Binder design against a cytidyltransferase-like protein from Marispirochaeta

The target was a cytidyltransferase-like domain-containing protein from Marispirochaeta, possibly a single domain of it.

Target sequence: MNRRVLVFGTFDLLHQGHRYFLTQARQFGDSLIAVVARDDFVQQRKGRPPIDPMEKRMEILRDSNLADEVYPADREIGSYHILKKTGPDVICLGYDQRELKSNLEEWLEIHHKPLEIHVLEPYNEHIYKTTLLRSQKNN

Starting minibinder: SLNLSDEEQIEVASEMLSDEMGIPKEEAARILAEESRKRGLSPIEVMAEIMGMDLPEFLRGFDAFRRRLQ

This is the structural model for those sequences.
């Protein structure tokens, strides 16, 4: 059967950390759905807007082929209408998405909708340091 | 090409690296400065390699980020 994996993220300036996260999430199923944060949500959380507007971030992510489906996040934070719209079997969360994890688990419990959740290992900053050290060997 | 000194490039790029990947800003600055000198690349070029981004795309994001710091 086709297992549908869903992830949430901002995906601003798509980089190695995002690619690592999406590649890890894909291992949990047959297709990957990415839900892209809205600009005002990012502004509220970080105190500044993303570099690219949501539509651009979605376009870049679609062109990357790292996800099979790309959706904007719900306008109403915490409504989780996107889960009914997309019907995922598994949700993968980043290690840094602690508030989202708590909110999602509470919502699922209240609505009696058990859903498989996995927290993925963080992008290993040691990999960046190893890459930089490898460059030093090319002296 | 930017009209920024290497020092000015490091200031912005270290903030970006800290903001996006959680590396302490001072450590990010040290790494960018050292790698720039060793490789003969600008701090921006080093940062693009760390981020795994095409340089033109990184420059667009760098300029946008820099303007928002002001």
């Amino acid at each position: 059967m086709n297992r549908r994996v869903l992830v949430f993220g901002t995906f601003d300036l798509l980089h190695q950390g995002h690619r690592y996260f999406l590649t890890q999430a894909r291992q949990f199923g047959d297709s990957l759905i990415a839900v892209v944060a809205r600009d005002d949500f990012v502004q509220q959380r970080k105190g500044r807007p993303p570099i690219d507007p949501m539509e651009k971030r979605m376009e870049i992510l679609r062109d990357s082929n790292l996800a099979d489906e790309v959706y904007p996040a719900d306008r109403e934070i915490g409504s989780y209408h996107i889960l009914k719209k997309t019907g995922p079997d598994v949700i993968c969360l980043g290690y840094d998405q602690r508030e989202l994890k708590s909110n999602l688990e509470e919502w699922l419990e209240i609505h009696h909708k058990p859903l498989e959740i996995h927290v993925l290992e963080p992008y290993n900053e040691h990999i960046y340091k190893t890459t930089l050290l490898r460059s030093q060997k090319n002296n | 090409s930017l009209n920024l000194s290497d020092e000015e490039q490091i200031e912005v790029a270290s903030e970006m690296l800290s903001d996006e990947m959680g590396i302490p800003k001072e450590e990010a600055a040290r790494i960018l400065a050292e790698e720039s000198r060793k490789r003969g690349l600008s701090p921006i070029e080093v940062m693009a390699e760390i981020m795994g981004m095409d340089l033109p795309e990184f420059l667009r994001g760098f300029d946008a980020f820099r303007r928002r710091l002001q």

All structures and outcomes here are computed predictions, with no binding measurements behind them.

The first variant combined E27K, M51Q and G61E, and the modelled interaction became much weaker. No reliable pose emerged, so only the old contacts offer clues. Glu27, in the binder's helix 2, had formed a salt bridge with the target's Lys129, which a lysine would repel. Met51, in helix 3, had rested against the target's His15 while its backbone hydrogen-bonded to that of Gln16. Gly61, in helix 4, had grazed the target's Leu13 and Ile51, a greasy spot for a glutamate. Any of these replacements could have hurt, and the starting design remained the template.

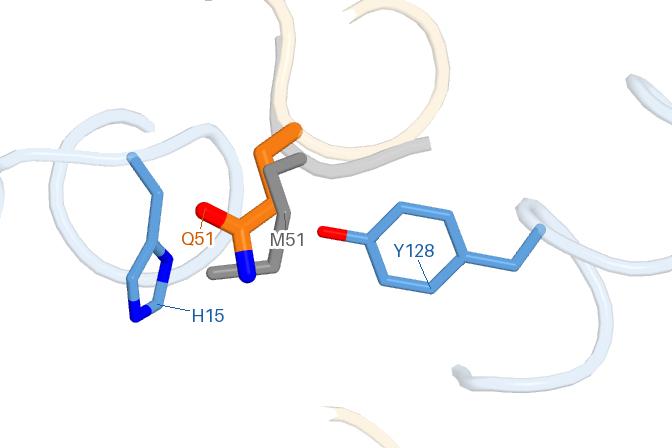
M51Q near the target's His15 and Tyr128, with the variant laid onto the earlier pose; the old side chain is gray, the new one orange and target residues blue. These views use one predicted model apiece and draw its polar contacts as dashes; the description keeps to bonds found in a majority of the models.

With E27D, M53V and F65Q, the modelled interaction weakened. The shorter Asp27 lost the bridge to the target's Lys129. In the binder's loop after helix 3, Met53 had reached the target's Leu13 and His15, whereas valine reached only His15. Gln65 kept the helix 4 contact with the target's Ile51 and added hydrogen bonds to the backbone of Pro49 and Pro50. However, the pose shifted, and the binder's Arg60 lost its salt bridge with the target's Asp52. The losses apparently outweighed the new bonds, and the template stood.

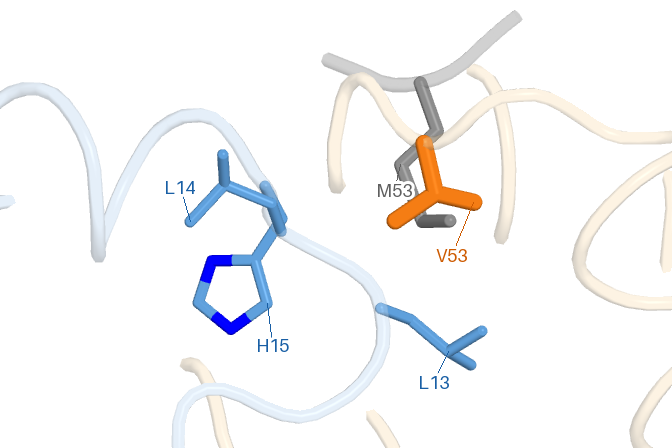
M53V beside the target's Leu13, Leu14 and His15.

Pairing E35R with F65H gave a far weaker modelled interaction. The binder could not be placed with confidence. Its Glu35, in helix 2, had leaned on the target's Leu132, and its Phe65 on Ile51. Reversing the charge at 35 or putting a more polar ring at 65 may have disturbed those contacts, but the effects could not be separated. Neither was kept.

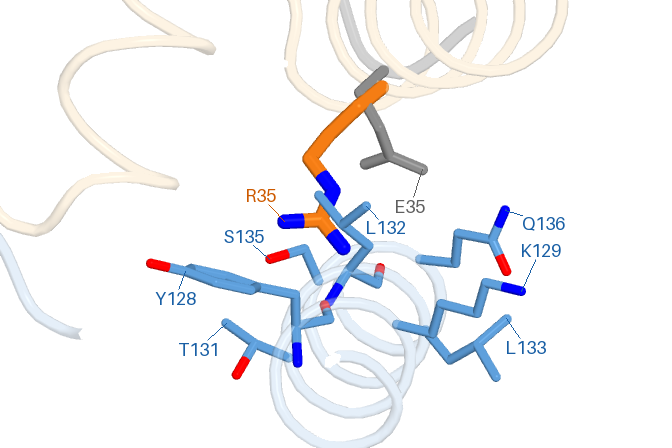
E35R near the target's Lys129, Leu132 and Ser135, with the variant laid onto the earlier pose.

The next variant carried E20K, E35Q and F65H, and it too was much weaker in the model. Again there was no dependable pose. Glu20, in the binder's helix 1, had hydrogen-bonded to the target's His15, and lysine would bring the opposite charge to that spot. F65H was common to this variant and the previous one, which casts suspicion on it without isolating it. The template was unchanged.

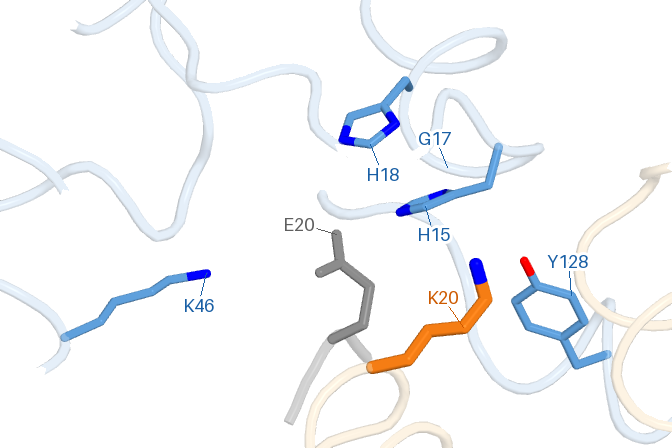
E20K near the target's His15, His18 and Lys46, with the variant laid onto the earlier pose.

E35D together with F65E weakened the modelled interaction. Asp35 gave up the contact with the target's Leu132 and only brushed Thr131 and Ser135. Glu65 exchanged packing against the target's Ile51 for a salt bridge with Arg48. The binder shifted, and its Arg68 also lost touch with Ile51. A new charge pair seemingly did not make up for the lost nonpolar contact, and the variant was dropped.

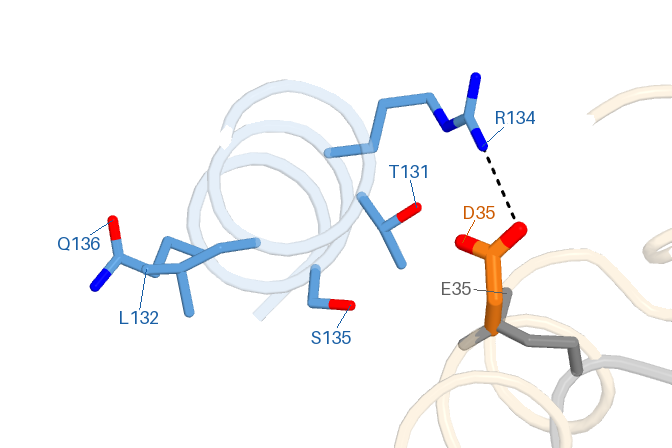
E35D beside the target's Thr131, Leu132 and Ser135.

R39K alone left the modelled interaction essentially unchanged. Arg39, in the binder's helix 2, had hydrogen-bonded to the target's Ser135, while lysine sat near the similarly charged Arg134. The binder's Glu35 also came off the target's Leu132. Since these changes cost so little, this end of helix 2 probably contributed little. The template kept Arg39.

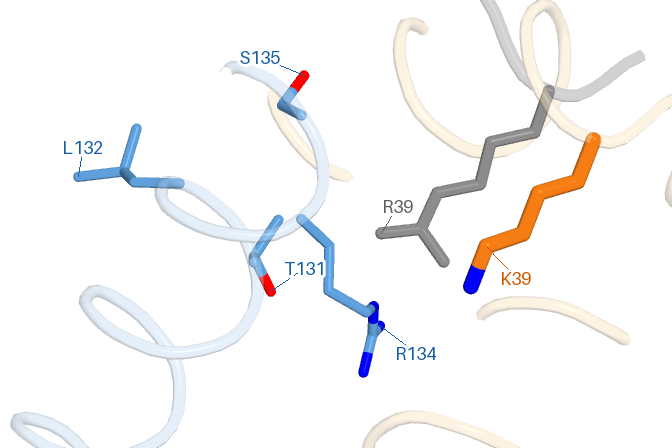
R39K near the target's Arg134 and Ser135.

When K38R and R68Q were introduced, the modelled interaction grew stronger. Lys38, in helix 2, had scarcely met the target's Gln136, and arginine found no lasting partner. In helix 4, Arg68 had hydrogen-bonded to the backbone of the target's Pro49, Pro50 and Ile51. Gln68 kept only the Pro49 bond and lay against Arg48 and Pro49. The binder's Phe65 now also touched the target's Arg48, and its Asp19 gained a salt bridge with Lys46. Removing a positive charge near Arg48 may have let the binder settle closer, although neither replacement was tested alone. This variant became the template.

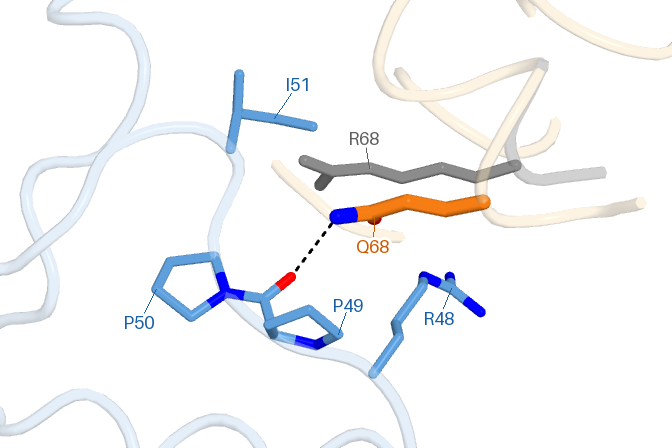
R68Q beside the target's Arg48, Pro49, Pro50 and Ile51.

M21H and F65Y made the modelled interaction much weaker. Met21, in the binder's helix 1, had nestled against the target's His15, Tyr123 and Ile127. Histidine gained a backbone hydrogen bond to Asn124 but lost His15, perhaps because a rigid, polar ring cannot adapt as methionine does. Tyr65 made only glancing contact with the target's Arg48 and Ile51, and the bridge from the binder's Asp19 to the target's Lys46 disappeared. The template was retained.

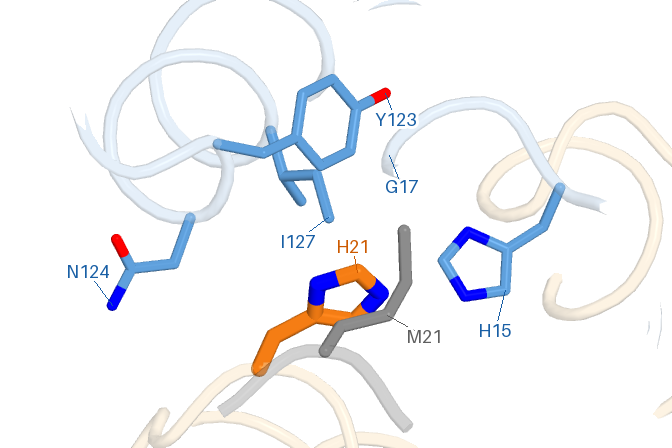
M21H among the target's His15, Tyr123, Asn124 and Ile127.

A large weakening of the modelled interaction followed E35T and R60Q. No trustworthy pose was found. The binder's Glu35 had by now only skimmed the target's Arg134, whereas Arg60, in helix 4, had formed the salt bridge with the target's Asp52, despite the nearby positive Lys56. Neutral glutamine cannot supply that charge pairing, making R60Q the likelier cause. Both replacements were discarded.

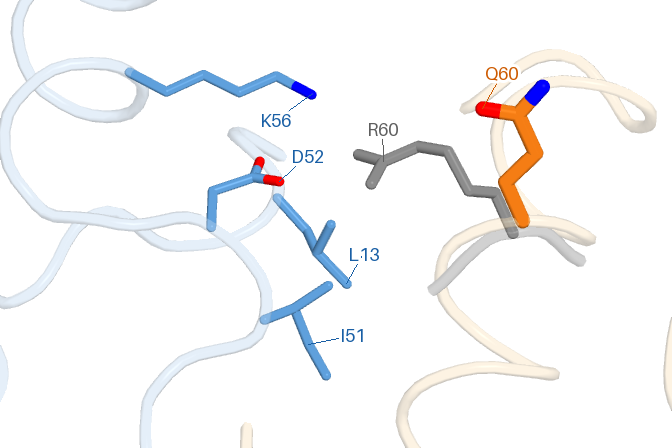
R60Q near the target's Asp52 and Lys56.

The combination of I31Y, R38A and R60Q also came out far weaker in the model. In helix 2, Ile31 had touched the target's Tyr128, while the bulkier tyrosine lay against Ile127, Thr130 and Thr131. Position 38 had no stable contact before or after, and Gln60 found nothing in place of the target's Asp52. The pose moved, separating the binder's Asp19 from the target's Lys46 and its Met21 from His15. This again suggested a role for Arg60, though Tyr31 could also have displaced the binder. The template stayed.

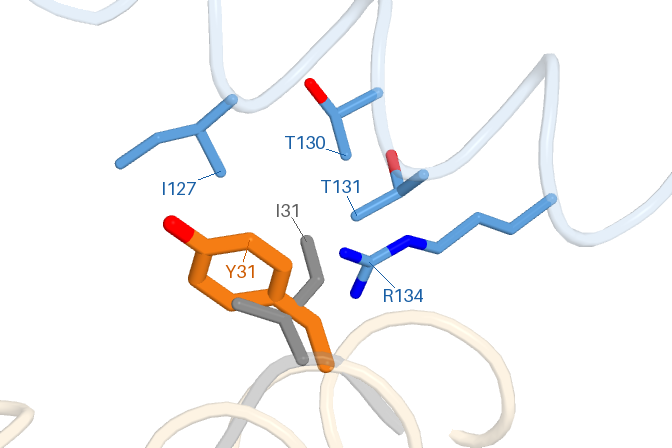
I31Y beside the target's Ile127, Thr130 and Thr131, with the old binder laid onto the new pose.

With M51Y, G61M and Q68F, the modelled interaction was sharply weaker. The binder had no convincing placement. All the new side chains were larger, and they may have crowded the target's His15 at binder position 51 or its Leu13 and Ile51 at position 61. Phenylalanine at 68 also could not reproduce glutamine's hydrogen bond to the backbone of the target's Pro49. None was carried forward.

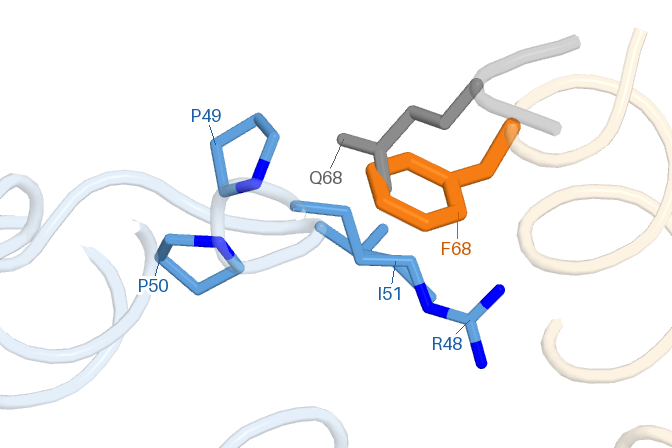
Q68F near the target's Arg48, Pro49, Pro50 and Ile51.

The single replacement E20Y strengthened the modelled interaction. In the current template, the binder's Glu20 had sat near the target's Asp12, negative against negative. Tyrosine hydrogen-bonded to Asp12 instead and pressed against Asp12, Leu13 and His15. The gain belongs to this replacement, and it probably came from removing the repulsion while adding a hydrogen-bond donor and a broad ring. This variant became the template.

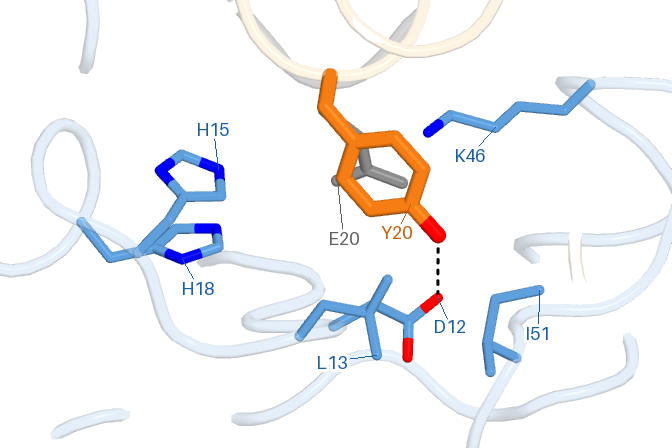
E20Y beside the target's Asp12, Leu13 and His15.

Adding S18D, E27I and F65Y made the modelled interaction stronger still. Binder positions 18, in helix 1, and 27, in helix 2, had no persistent target contact before or after. Tyr65 preserved phenylalanine's packing against the target's Arg48 and Ile51 and added a hydrogen bond to Arg48. That is the most visible explanation, but indirect effects of the other replacements cannot be excluded. F65Y had earlier appeared in a much weaker variant, so the accompanying M21H or the different template probably mattered there. All three replacements entered the template.

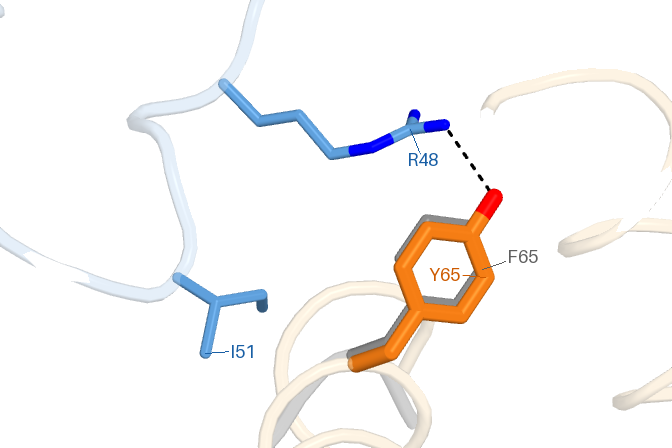
F65Y beside the target's Arg48 and Ile51.

I31W, E35S and A64Y produced a much weaker modelled interaction. Trp31 reached the target's Thr131 where isoleucine no longer had a regular contact, and position 35 remained without a partner. In helix 4, Tyr64 touched the target's Ile51 as alanine had. Elsewhere, the binder's Tyr20 lost a backbone hydrogen bond to the target's His15, and its Gln68 lost the bond to Pro49. Added bulk may have disturbed the fit, but the contacts do not fully explain so large a drop. The template was kept.

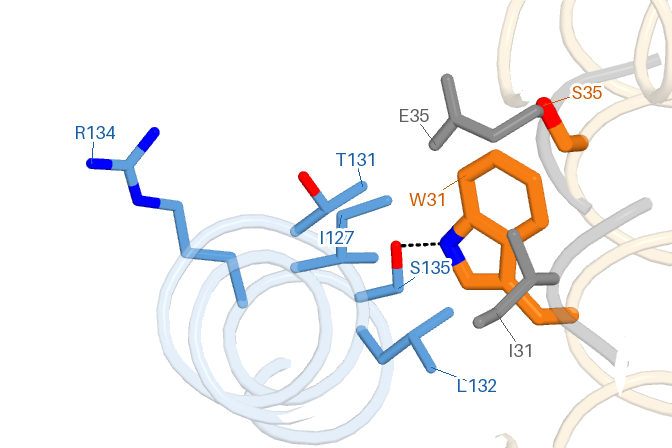
I31W and E35S near the target's Ile127, Thr131 and Arg134.

L69I made no appreciable difference to the modelled interaction. Near the end of the binder's helix 4, isoleucine lay against the target's Arg48, which leucine had only brushed. This peripheral contact seemed to add little, and the template kept Leu69.

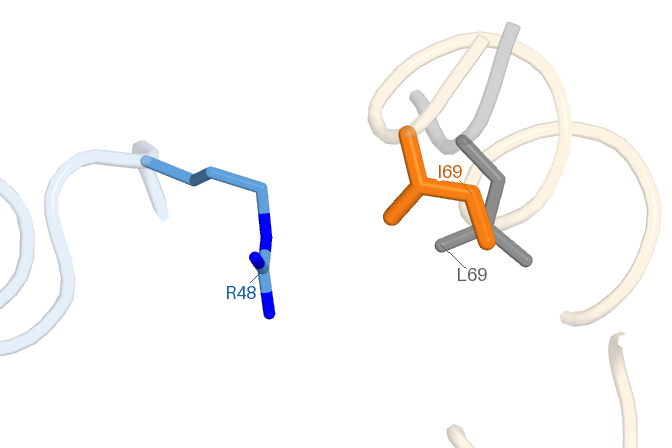
L69I beside the target's Arg48.

Under Y65R and Q68R, the modelled interaction weakened greatly. Arg65 lost tyrosine's hold on the target's Arg48 and Ile51, and Arg68 merely grazed Arg48, without the bond to Pro49. The binder's Asp19 also parted from the target's Lys46, and its Tyr20 from Asp12. Placing positive side chains beside Arg48 plausibly pushed the binder away, so the variant was rejected.

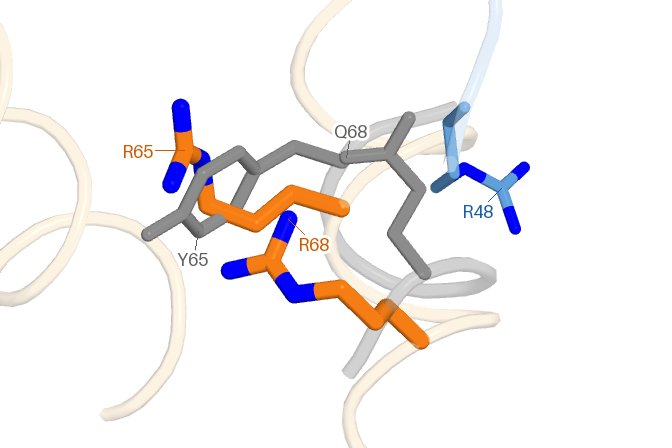
Y65R and Q68R near the target's Arg48, with the old binder laid onto the new pose.

The best design overall was therefore the template carrying S18D, E20Y, E27I, K38R, F65Y and R68Q. Its modelled interaction was far stronger than that of the starting design, and its interface was predicted with confidence.

Final design: SLNLSDEEQIEVASEMLDDYMGIPKEIAARILAEESRRRGLSPIEVMAEIMGMDLPEFLRGFDAYRRQLQ

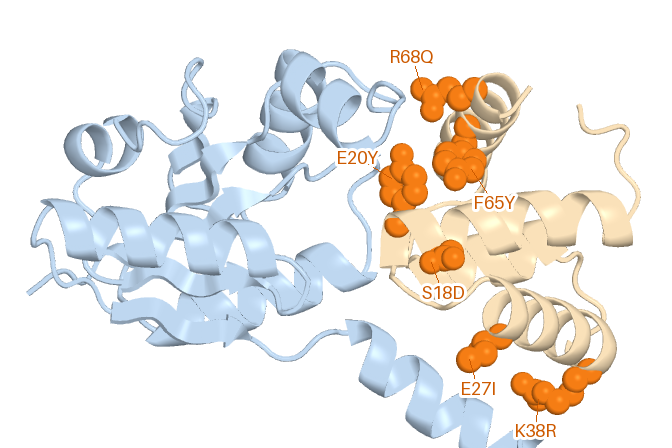
The whole final complex, with the target pale blue, the binder pale orange and the side chains that differ from the start as orange spheres.

The predictions favor a binder that grips the target's loops at Asp12 to His15 and Arg48 to Asp52. In helix 1, they favor an acid at 19 for the target's Lys46 and Arg48, tyrosine at 20 for Asp12, Leu13 and His15, and flexible, nonpolar methionine at 21 for His15 and Tyr123. The binder's Met51 and Met53 cover the target's His15 and Leu13, while its backbone at 51 and 52 bonds to Gln16 and Arg19. In helix 4, the preferred arrangement has arginine at 60 for the target's Asp52, small residues at 61 and 64 near Ile51, tyrosine at 65 for Arg48 and Ile51, and neutral glutamine at 68 for the Pro49 backbone. Helix 2 made no steady contact in the final complex.

The predictions argue against an acid at 20 facing the target's Asp12, arginines at both 65 and 68, loss of the charge at 60, and extra bulk at 31, 51, 61 or 64. Of these preferences, only tyrosine over glutamate at 20 was shown by a single replacement, and the others remain inferences from contacts and combined replacements.